# Minibinder designs against O-acetylhomoserine sulfhydrylase

The target is O-acetylhomoserine sulfhydrylase / O-succinylhomoserine sulfhydrylase.

Target sequence: MLITDDEGLDRLLDAETIAVVGCSTTPGKAAHDVPAYLQEHGYRVIPVNPYADEILGERAYDAVGDVEETIDLVDVFRPSEEVPEILDAVRERHASRGDAGAAWLQLGISHDEAATNAAADGIDVVQDRCIKVEHGRLRGEK

Starting binder sequence: SREKLRELIQLIEQAMQEIQEHPDGQPSEVLDILAQIYSNREFIPEHIAMGIKAIYVALLFIEDTPRARRRAYRKAYRKLRQYKRELEALL

This is the structural model for those sequences.
Amino acid sequence: MLITDDEGLDRLLDAETIAVVGCSTTPGKAAHDVPAYLQEHGYRVIPVNPYADEILGERAYDAVGDVEETIDLVDVFRPSEEVPEILDAVRERHASRGDAGAAWLQLGISHDEAATNAAADGIDVVQDRCIKVEHGRLRGEK
Amino acid sequence: SREKLRELIQLIEQAMQEIQEHPDGQPSEVLDILAQIYSNREFIPEHIAMGIKAIYVALLFIEDTPRARRRAYRKAYRKLRQYKRELEALL
């Protein structure tokens, strides 16, 4: 399902294990600091980056399909033109393993056709939203 | 509301201050502030909301050199200053 409302966003934040595609080794980049925020707030973060062995103290995997643990949500920090390939990998994993039933394209990242194709496979898709900002807004009760 | 508008103006000020204090710094603090403003875009004119998102996108995948960041930050700062003035005029 294409997710655009607060109820859907809040439900996806119930994820326990989040694979982060395009996770960065560089402190101060969004692709590093947003996953760090998720880690600090109780999420199991699994970096996916073929050019790193470890990020945020966790083993980094080359691709979503290589992740040994069950994945609840795939968070995407790659340019929009790469989204079709990334969502195809999520769809393949979902079909073969029954997990990775949600994908979150960060703020500034969207691809309507690829998102629609993933949604047709039963994957919930968020586009063009920052997961950290939405988590703070929906779950940030102090 | 007028209170929300003041809050968003203050976030723009914080982004401008972050740029002034770290004029070639890594962008996540600025990006975080811009994402918060954009999340509340219903309270500001559309052209400002779209401008805020454009700054965000420009910084998100920018070349990872201090020179590229300084160049982008100067442009971002000027636009943010203009948007701040426009929003203040709505109070």
């Amino acid at each position: 399902m294409l997710i655009t409302d607060d109820e859907g966003l809040d439900r996806l934040l119930d994820a326990e294990t989040i694979a982060v595609v395009g996770c960065s080794t560089t402190p101060g980049k969004a692709a590093h600091d947003v996953p760090a925020y998720l880690q600090e707030h109780g999420y199991r973060v699994i970096p996916v980056n073929p050019y790193a062995d470890e990020i945020l103290g966790e083993r980094a995997y080359d691709a979503v399909g290589d992740v040994e643990e069950t994945i609840d949500l795939v968070d995407v920090f790659r340019p929009s033109e790469e989204v079709p390939e990334i969502l195809d990998a999520v769809r393949e994993r979902h079909a073969s393993r029954g997990d990775a039933g949600a994908a979150w394209l960060q703020l500034g990242i969207s691809h309507d056709e690829a998102a629609t194709n993933a949604a047709a496979d039963g994957i919930d898709v968020v586009q063009d939203r920052c997961i950290k900002v939405e988590h703070g807004r929906l779950r940030g009760e102090k | 509301s007028r209170e929300k508008l003041r809050e968003l103006i203050q976030l723009i000020e914080q982004a401008m201050q972050e740029i002034q204090e770290h004029p070639d710094g890594q962008p996540s603090e600025v990006l975080d502030i811009l994402a918060q403003i954009y999340s509340n875009r219903e309270f500001i004119p559309e052209h400002i909301a779209m401008g805020i998102k454009a700054i965000y996108v420009a910084l998100l995948f920018i070349e990872d050199t201090p020179r590229a960041r300084r160049r982008a930050y100067r442009k971002a700062y000027r636009k943010l200053r203009q948007y701040k003035r426009e929003l203040e005029a709505l109070l």

All structures and binding effects described here are computed predictions, not measurements.

## 1. Y56->H

After Y56->H, the binder is predicted to hold the target about as tightly as the starting design, which remains the running best. Either ring at this helix 3 position rests against target L107. Elsewhere, binder A35 gains contact with target C130 and binder Y38 hydrogen-bonds to target D128, while binder D32 loses its packing against target K132.

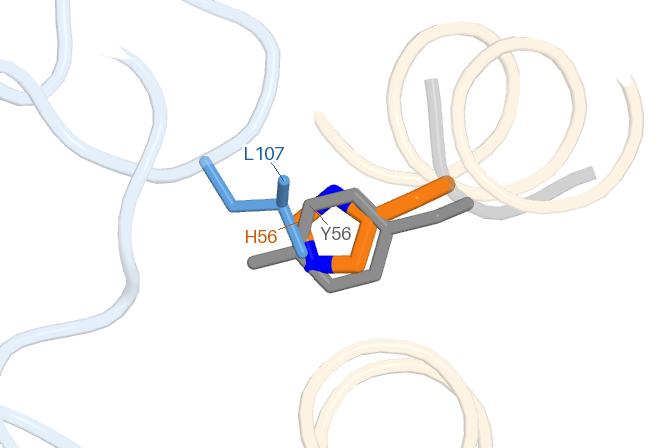
Y56->H beside target L107, with the old side chain in gray, the new one in orange and the target in blue. Only one of the repeated predictions is pictured each time, with dashes for its possible hydrogen bonds; some don't hold up in repeat predictions, and the text doesn't count them.

## 2. D32->R

The predicted affinity with D32->R trails far behind that of the running best. Binder D32, in helix 2, forms a salt bridge with target K132, whereas the arginine cannot be placed reliably. Putting a positive charge beside that lysine probably turns attraction into repulsion.

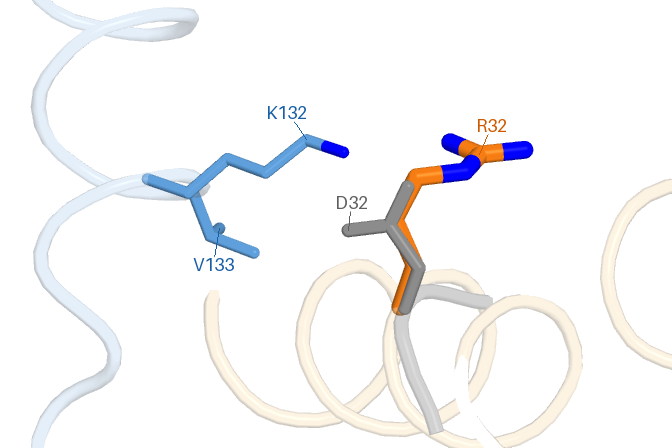
D32->R with target K132 and V133.

## 3. P27->N

For P27->N, the predicted outcome is a gain of affinity, and this design becomes the running best. The proline in this binder loop only grazes target G28, but the asparagine makes a backbone-to-backbone hydrogen bond with target P27. Proline lacks an amide hydrogen and restricts the backbone, so replacing it may permit a better loop arrangement. Binder L31 now meets target K29 and A30, while target G28 loses its contact with binder Q26 and its hydrogen bonds with binder S28.

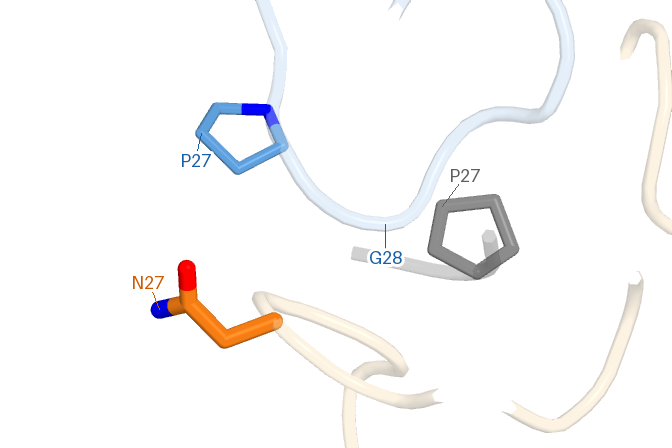
Binder P27->N near target P27 and G28, with the old binder laid onto the new pose.

## 4. Y56->H

When Y56->H is modeled on the new running best, the complex is strongly destabilized. Binder Y56 lies against target L107, but this time the histidine's position is uncertain, so the contacts offer little explanation. A substitution tolerated in design 1 can evidently be costly after a change elsewhere.

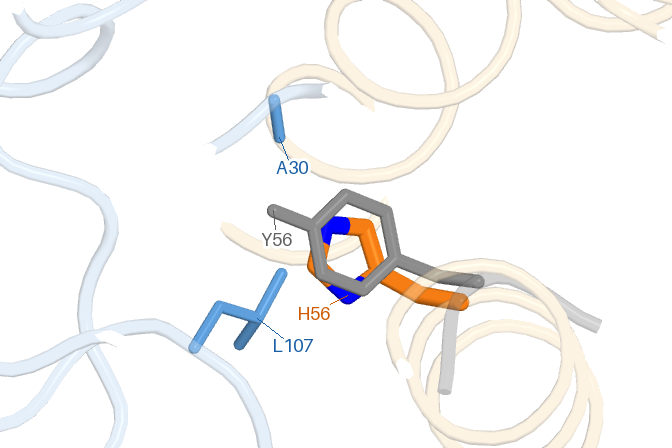
Y56->H with target A30 and L107.

## 5. S28->G

After S28->G, the binder is expected to hold the target far more loosely than the running best does. Both residues merely brush target G28 and D33. However, binder N27 loses its backbone bond to target P27, and binder L31 leaves target K29. Glycine's flexibility may unsettle the loop that positions these neighbors.

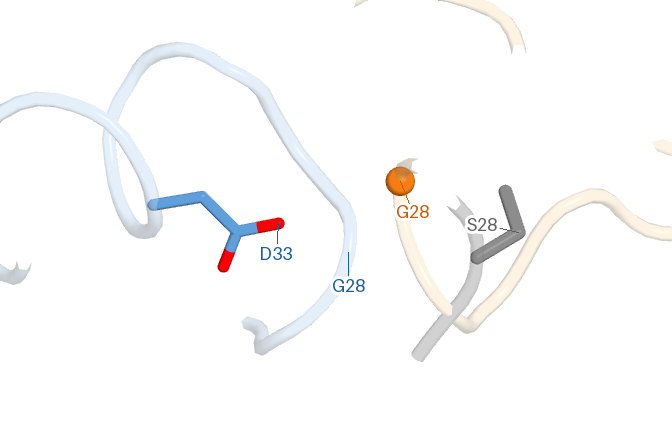
Binder S28->G near target G28 and D33.

## 6. R78->E

The computed affinity with binder R78->E roughly equals that of the running best, and the substitution is not kept. Neither residue at this helix 4 position makes lasting contact with the target, which likely explains why reversing the charge matters so little.

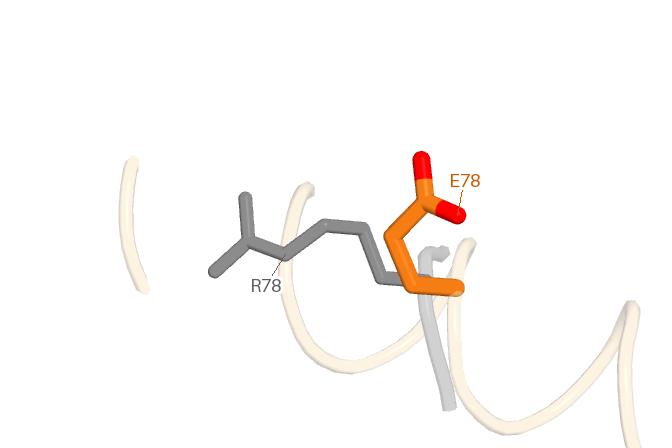
Binder R78->E, with no target residue close enough to draw.

## 7. L31->V

For L31->V, the prediction is higher affinity, making this the running best. In helix 2, leucine touches target K29 and A30, while valine keeps only A30. In helix 3, binder Y56 now reaches target A30 and binder L60 reaches target F77. The shorter side chain may let that helix settle closer.

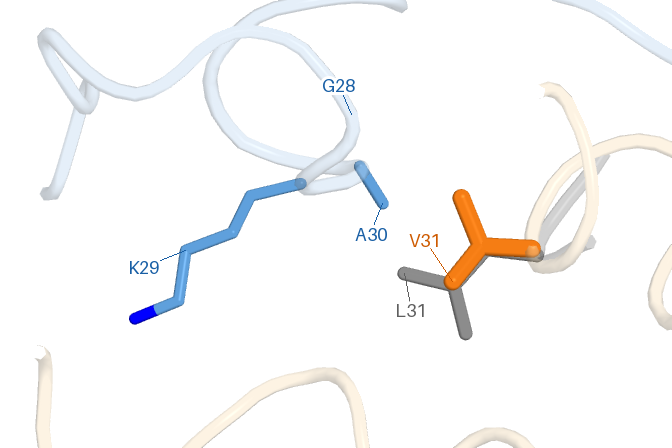
L31->V with target G28, K29 and A30.

## 8. I62->V

When I62->V is modeled, the complex is stabilized, and the substitution joins the running best. Both loop residues hydrogen-bond to target K29 through their backbone. Binder D64 gains contact with target T26, while binder L60 loses contact with target I109. Trimming the side chain may help the loop fit, though the contacts give no clear cause.

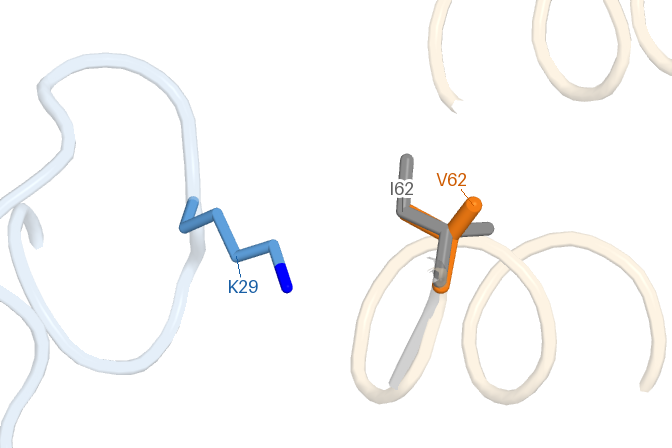
I62->V beside target K29.

## 9. L60->M

After L60->M, the predicted grip on the target is about as tight as that of the running best, so leucine stays. Both helix 3 residues lean on target F77, and binder K53 adds a contact with target L107. Flexible, hydrophobic methionine appears to fill much the same space as leucine.

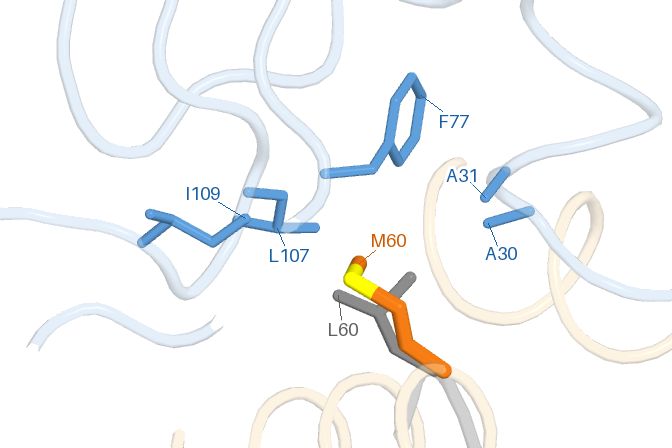
L60->M among target A30, A31, F77, L107 and I109.

## 10. V31->I

The modeled affinity with V31->I trails that of the running best. Isoleucine still touches target A30, but the contacts gained in design 7 disappear: binder Y56 with target A30, and binder L60 with target F77. This supports the idea that extra bulk here holds helix 3 away.

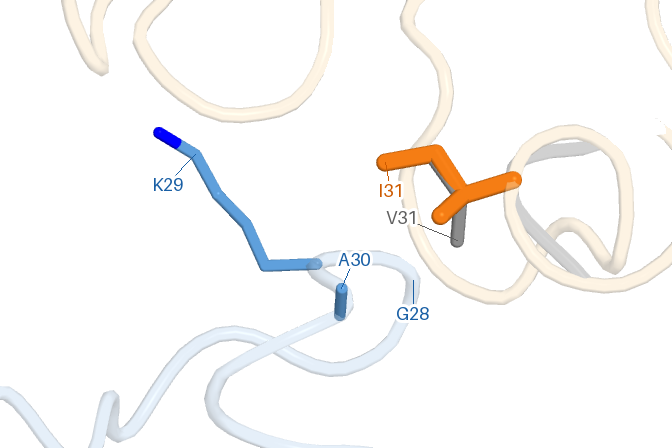
V31->I with target G28, K29 and A30.

## 11. F61->V

For F61->V, the predicted outcome is a large loss of affinity. Binder F61, in helix 3, nestles against target F77, R78, P79 and I109, a largely nonpolar patch that valine seems too short to reach. Binder Y56 also loses target A30, and binder L60 shifts from target F77 to I109.

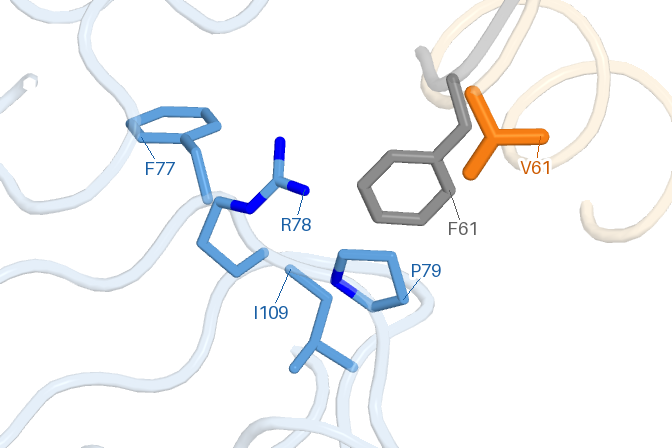
F61->V with target F77, R78, P79 and I109.

## 12. N27->P

When N27->P is modeled, the complex is much less stable than with the running best. The restored proline gives up the backbone bond to target P27 and only skims target G28, to which binder Q26 and S28 return. Binder V31 and Y56 lose target A30, and binder L60 loses target F77, suggesting that this loop influences how both helices sit.

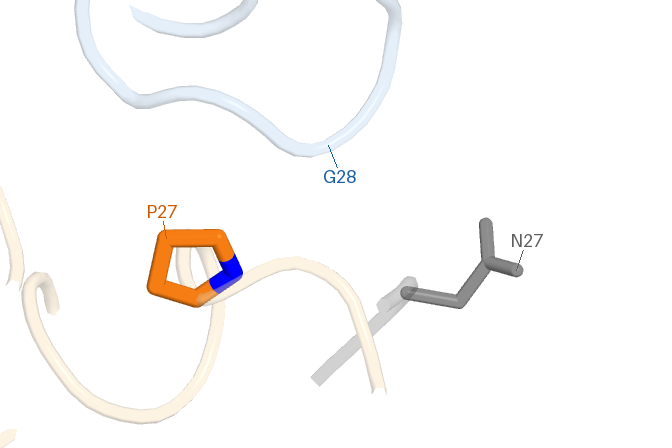
Binder N27->P near target G28, with the old binder laid onto the new pose.

## 13. Y38->L

After Y38->L, the binder is predicted to hold on about as tightly as the running best, which stays unchanged. The helix 2 tyrosine rests on target L107, which leucine hardly reaches. Binder L60 gains target I109 as binder Y56 loses target A30. The ring at position 38 appears dispensable.

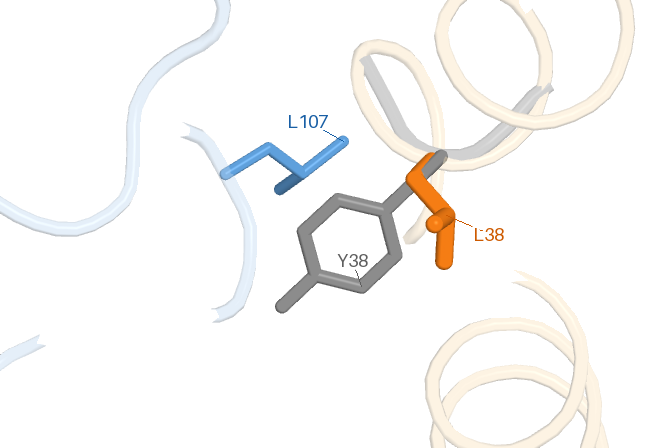
Y38->L beside target L107.

## 14. Y56->N

The expected affinity with Y56->N falls far below that of the running best. Tyrosine spans target A30 and L107, whereas asparagine makes only glancing contact with L107. A small polar side chain probably cannot cover these nonpolar residues as the large ring does.

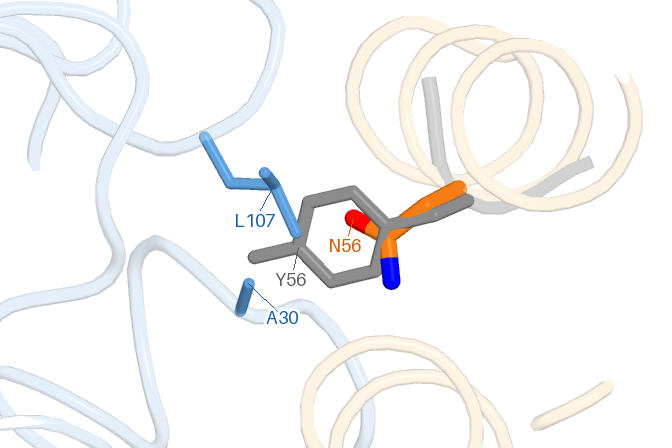
Y56->N with target A30 and L107.

## 15. F61->W

For F61->W, the prediction is essentially no change in affinity, and phenylalanine is retained. Tryptophan covers the same target residues, F77, R78, P79 and I109. Together with design 11, this suggests that the patch suits a large aromatic side chain but offers nothing extra for a second ring.

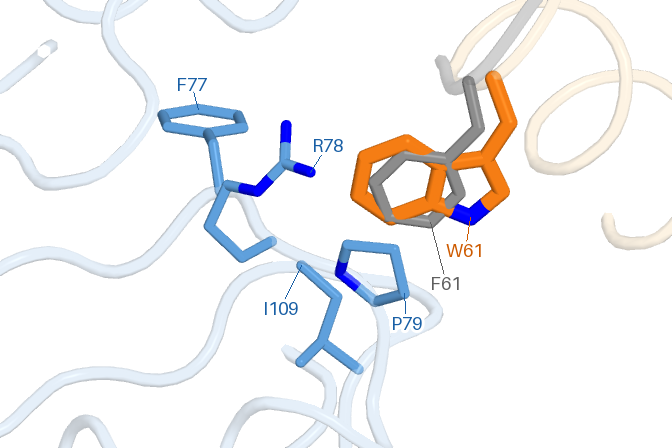
F61->W with target F77, R78, P79 and I109.

## 16. N27->L

When N27->L is modeled, the complex is greatly destabilized. Leucine lies against target G28 instead of bonding to the backbone of target P27. Binder S28 resumes its backbone bond with target G28, and binder Y56 loses target A30. Leucine has an amide hydrogen too, so asparagine's advantage may lie in the backbone shapes it readily adopts.

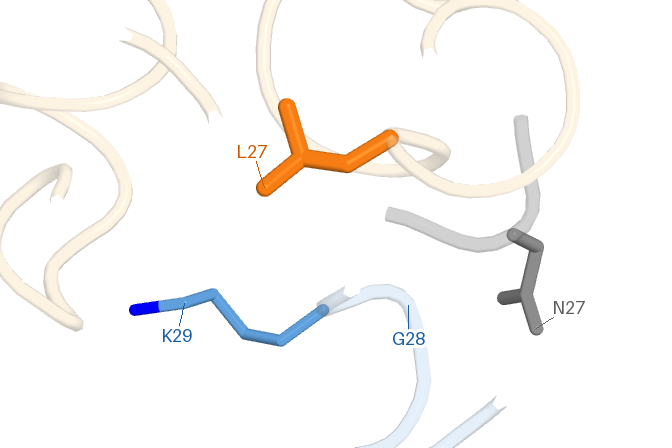
Binder N27->L near target G28 and K29.

## 17. L60->F

After L60->F, the binder is predicted to hold the target far more loosely than the running best does. Phenylalanine keeps leucine's contact with target F77, adds target A30 and I109, and makes a backbone hydrogen bond to target K29. Binder Y56, however, loses target A30. The added contacts do not explain the loss, though the rigid ring may crowd the site.

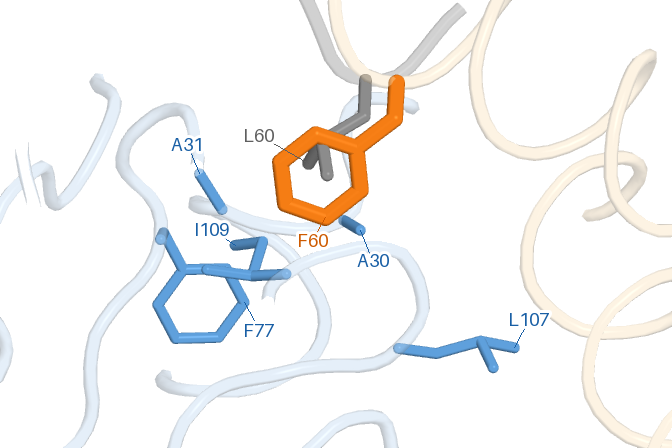
L60->F among target A30, A31, F77, L107 and I109.

## The final design

The overall best design carries P27->N, L31->V and I62->V. It is predicted to bind far better than the starting design, and its interface is modeled with confidence.

Final binder sequence: SREKLRELIQLIEQAMQEIQEHPDGQNSEVVDILAQIYSNREFIPEHIAMGIKAIYVALLFVEDTPRARRRAYRKAYRKLRQYKRELEALL

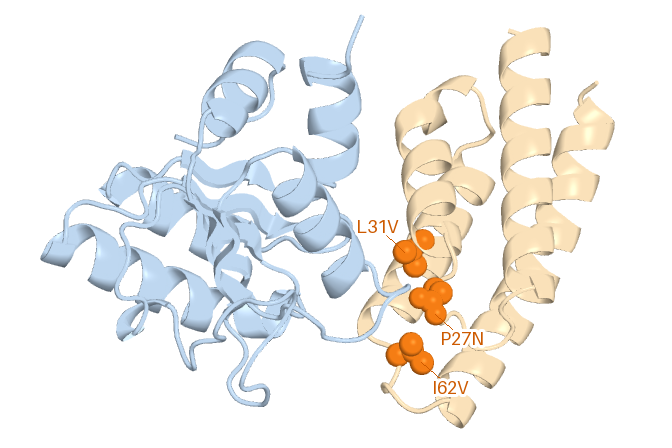
The final complex, with the target in pale blue, the binder in pale orange and side chains that differ from the start as orange spheres.

## What this target wants from a binder

The predictions favor large aromatic residues on binder helix 3: phenylalanine or tryptophan at 61 against target F77, R78, P79 and I109, and tyrosine at 56 across target A30 and L107. Around them, modest hydrophobic side chains do best, with valine at binder positions 31 and 62 and leucine or methionine at 60.

In the binder loop before helix 2, the predictions favor N27, which bonds to the backbone of target P27, with serine beside it at 28. Binder D32 supplies a negative charge for target K132. Binder K53 likewise pairs with target D128, although no design tests it. Binder positions 38 and 78 tolerate the substitutions tried.

The changes to avoid, by these predictions, are proline or leucine at binder position 27, glycine at 28, extra bulk at 31, arginine at 32, histidine or asparagine at 56, phenylalanine at 60 and a side chain as short as valine at 61.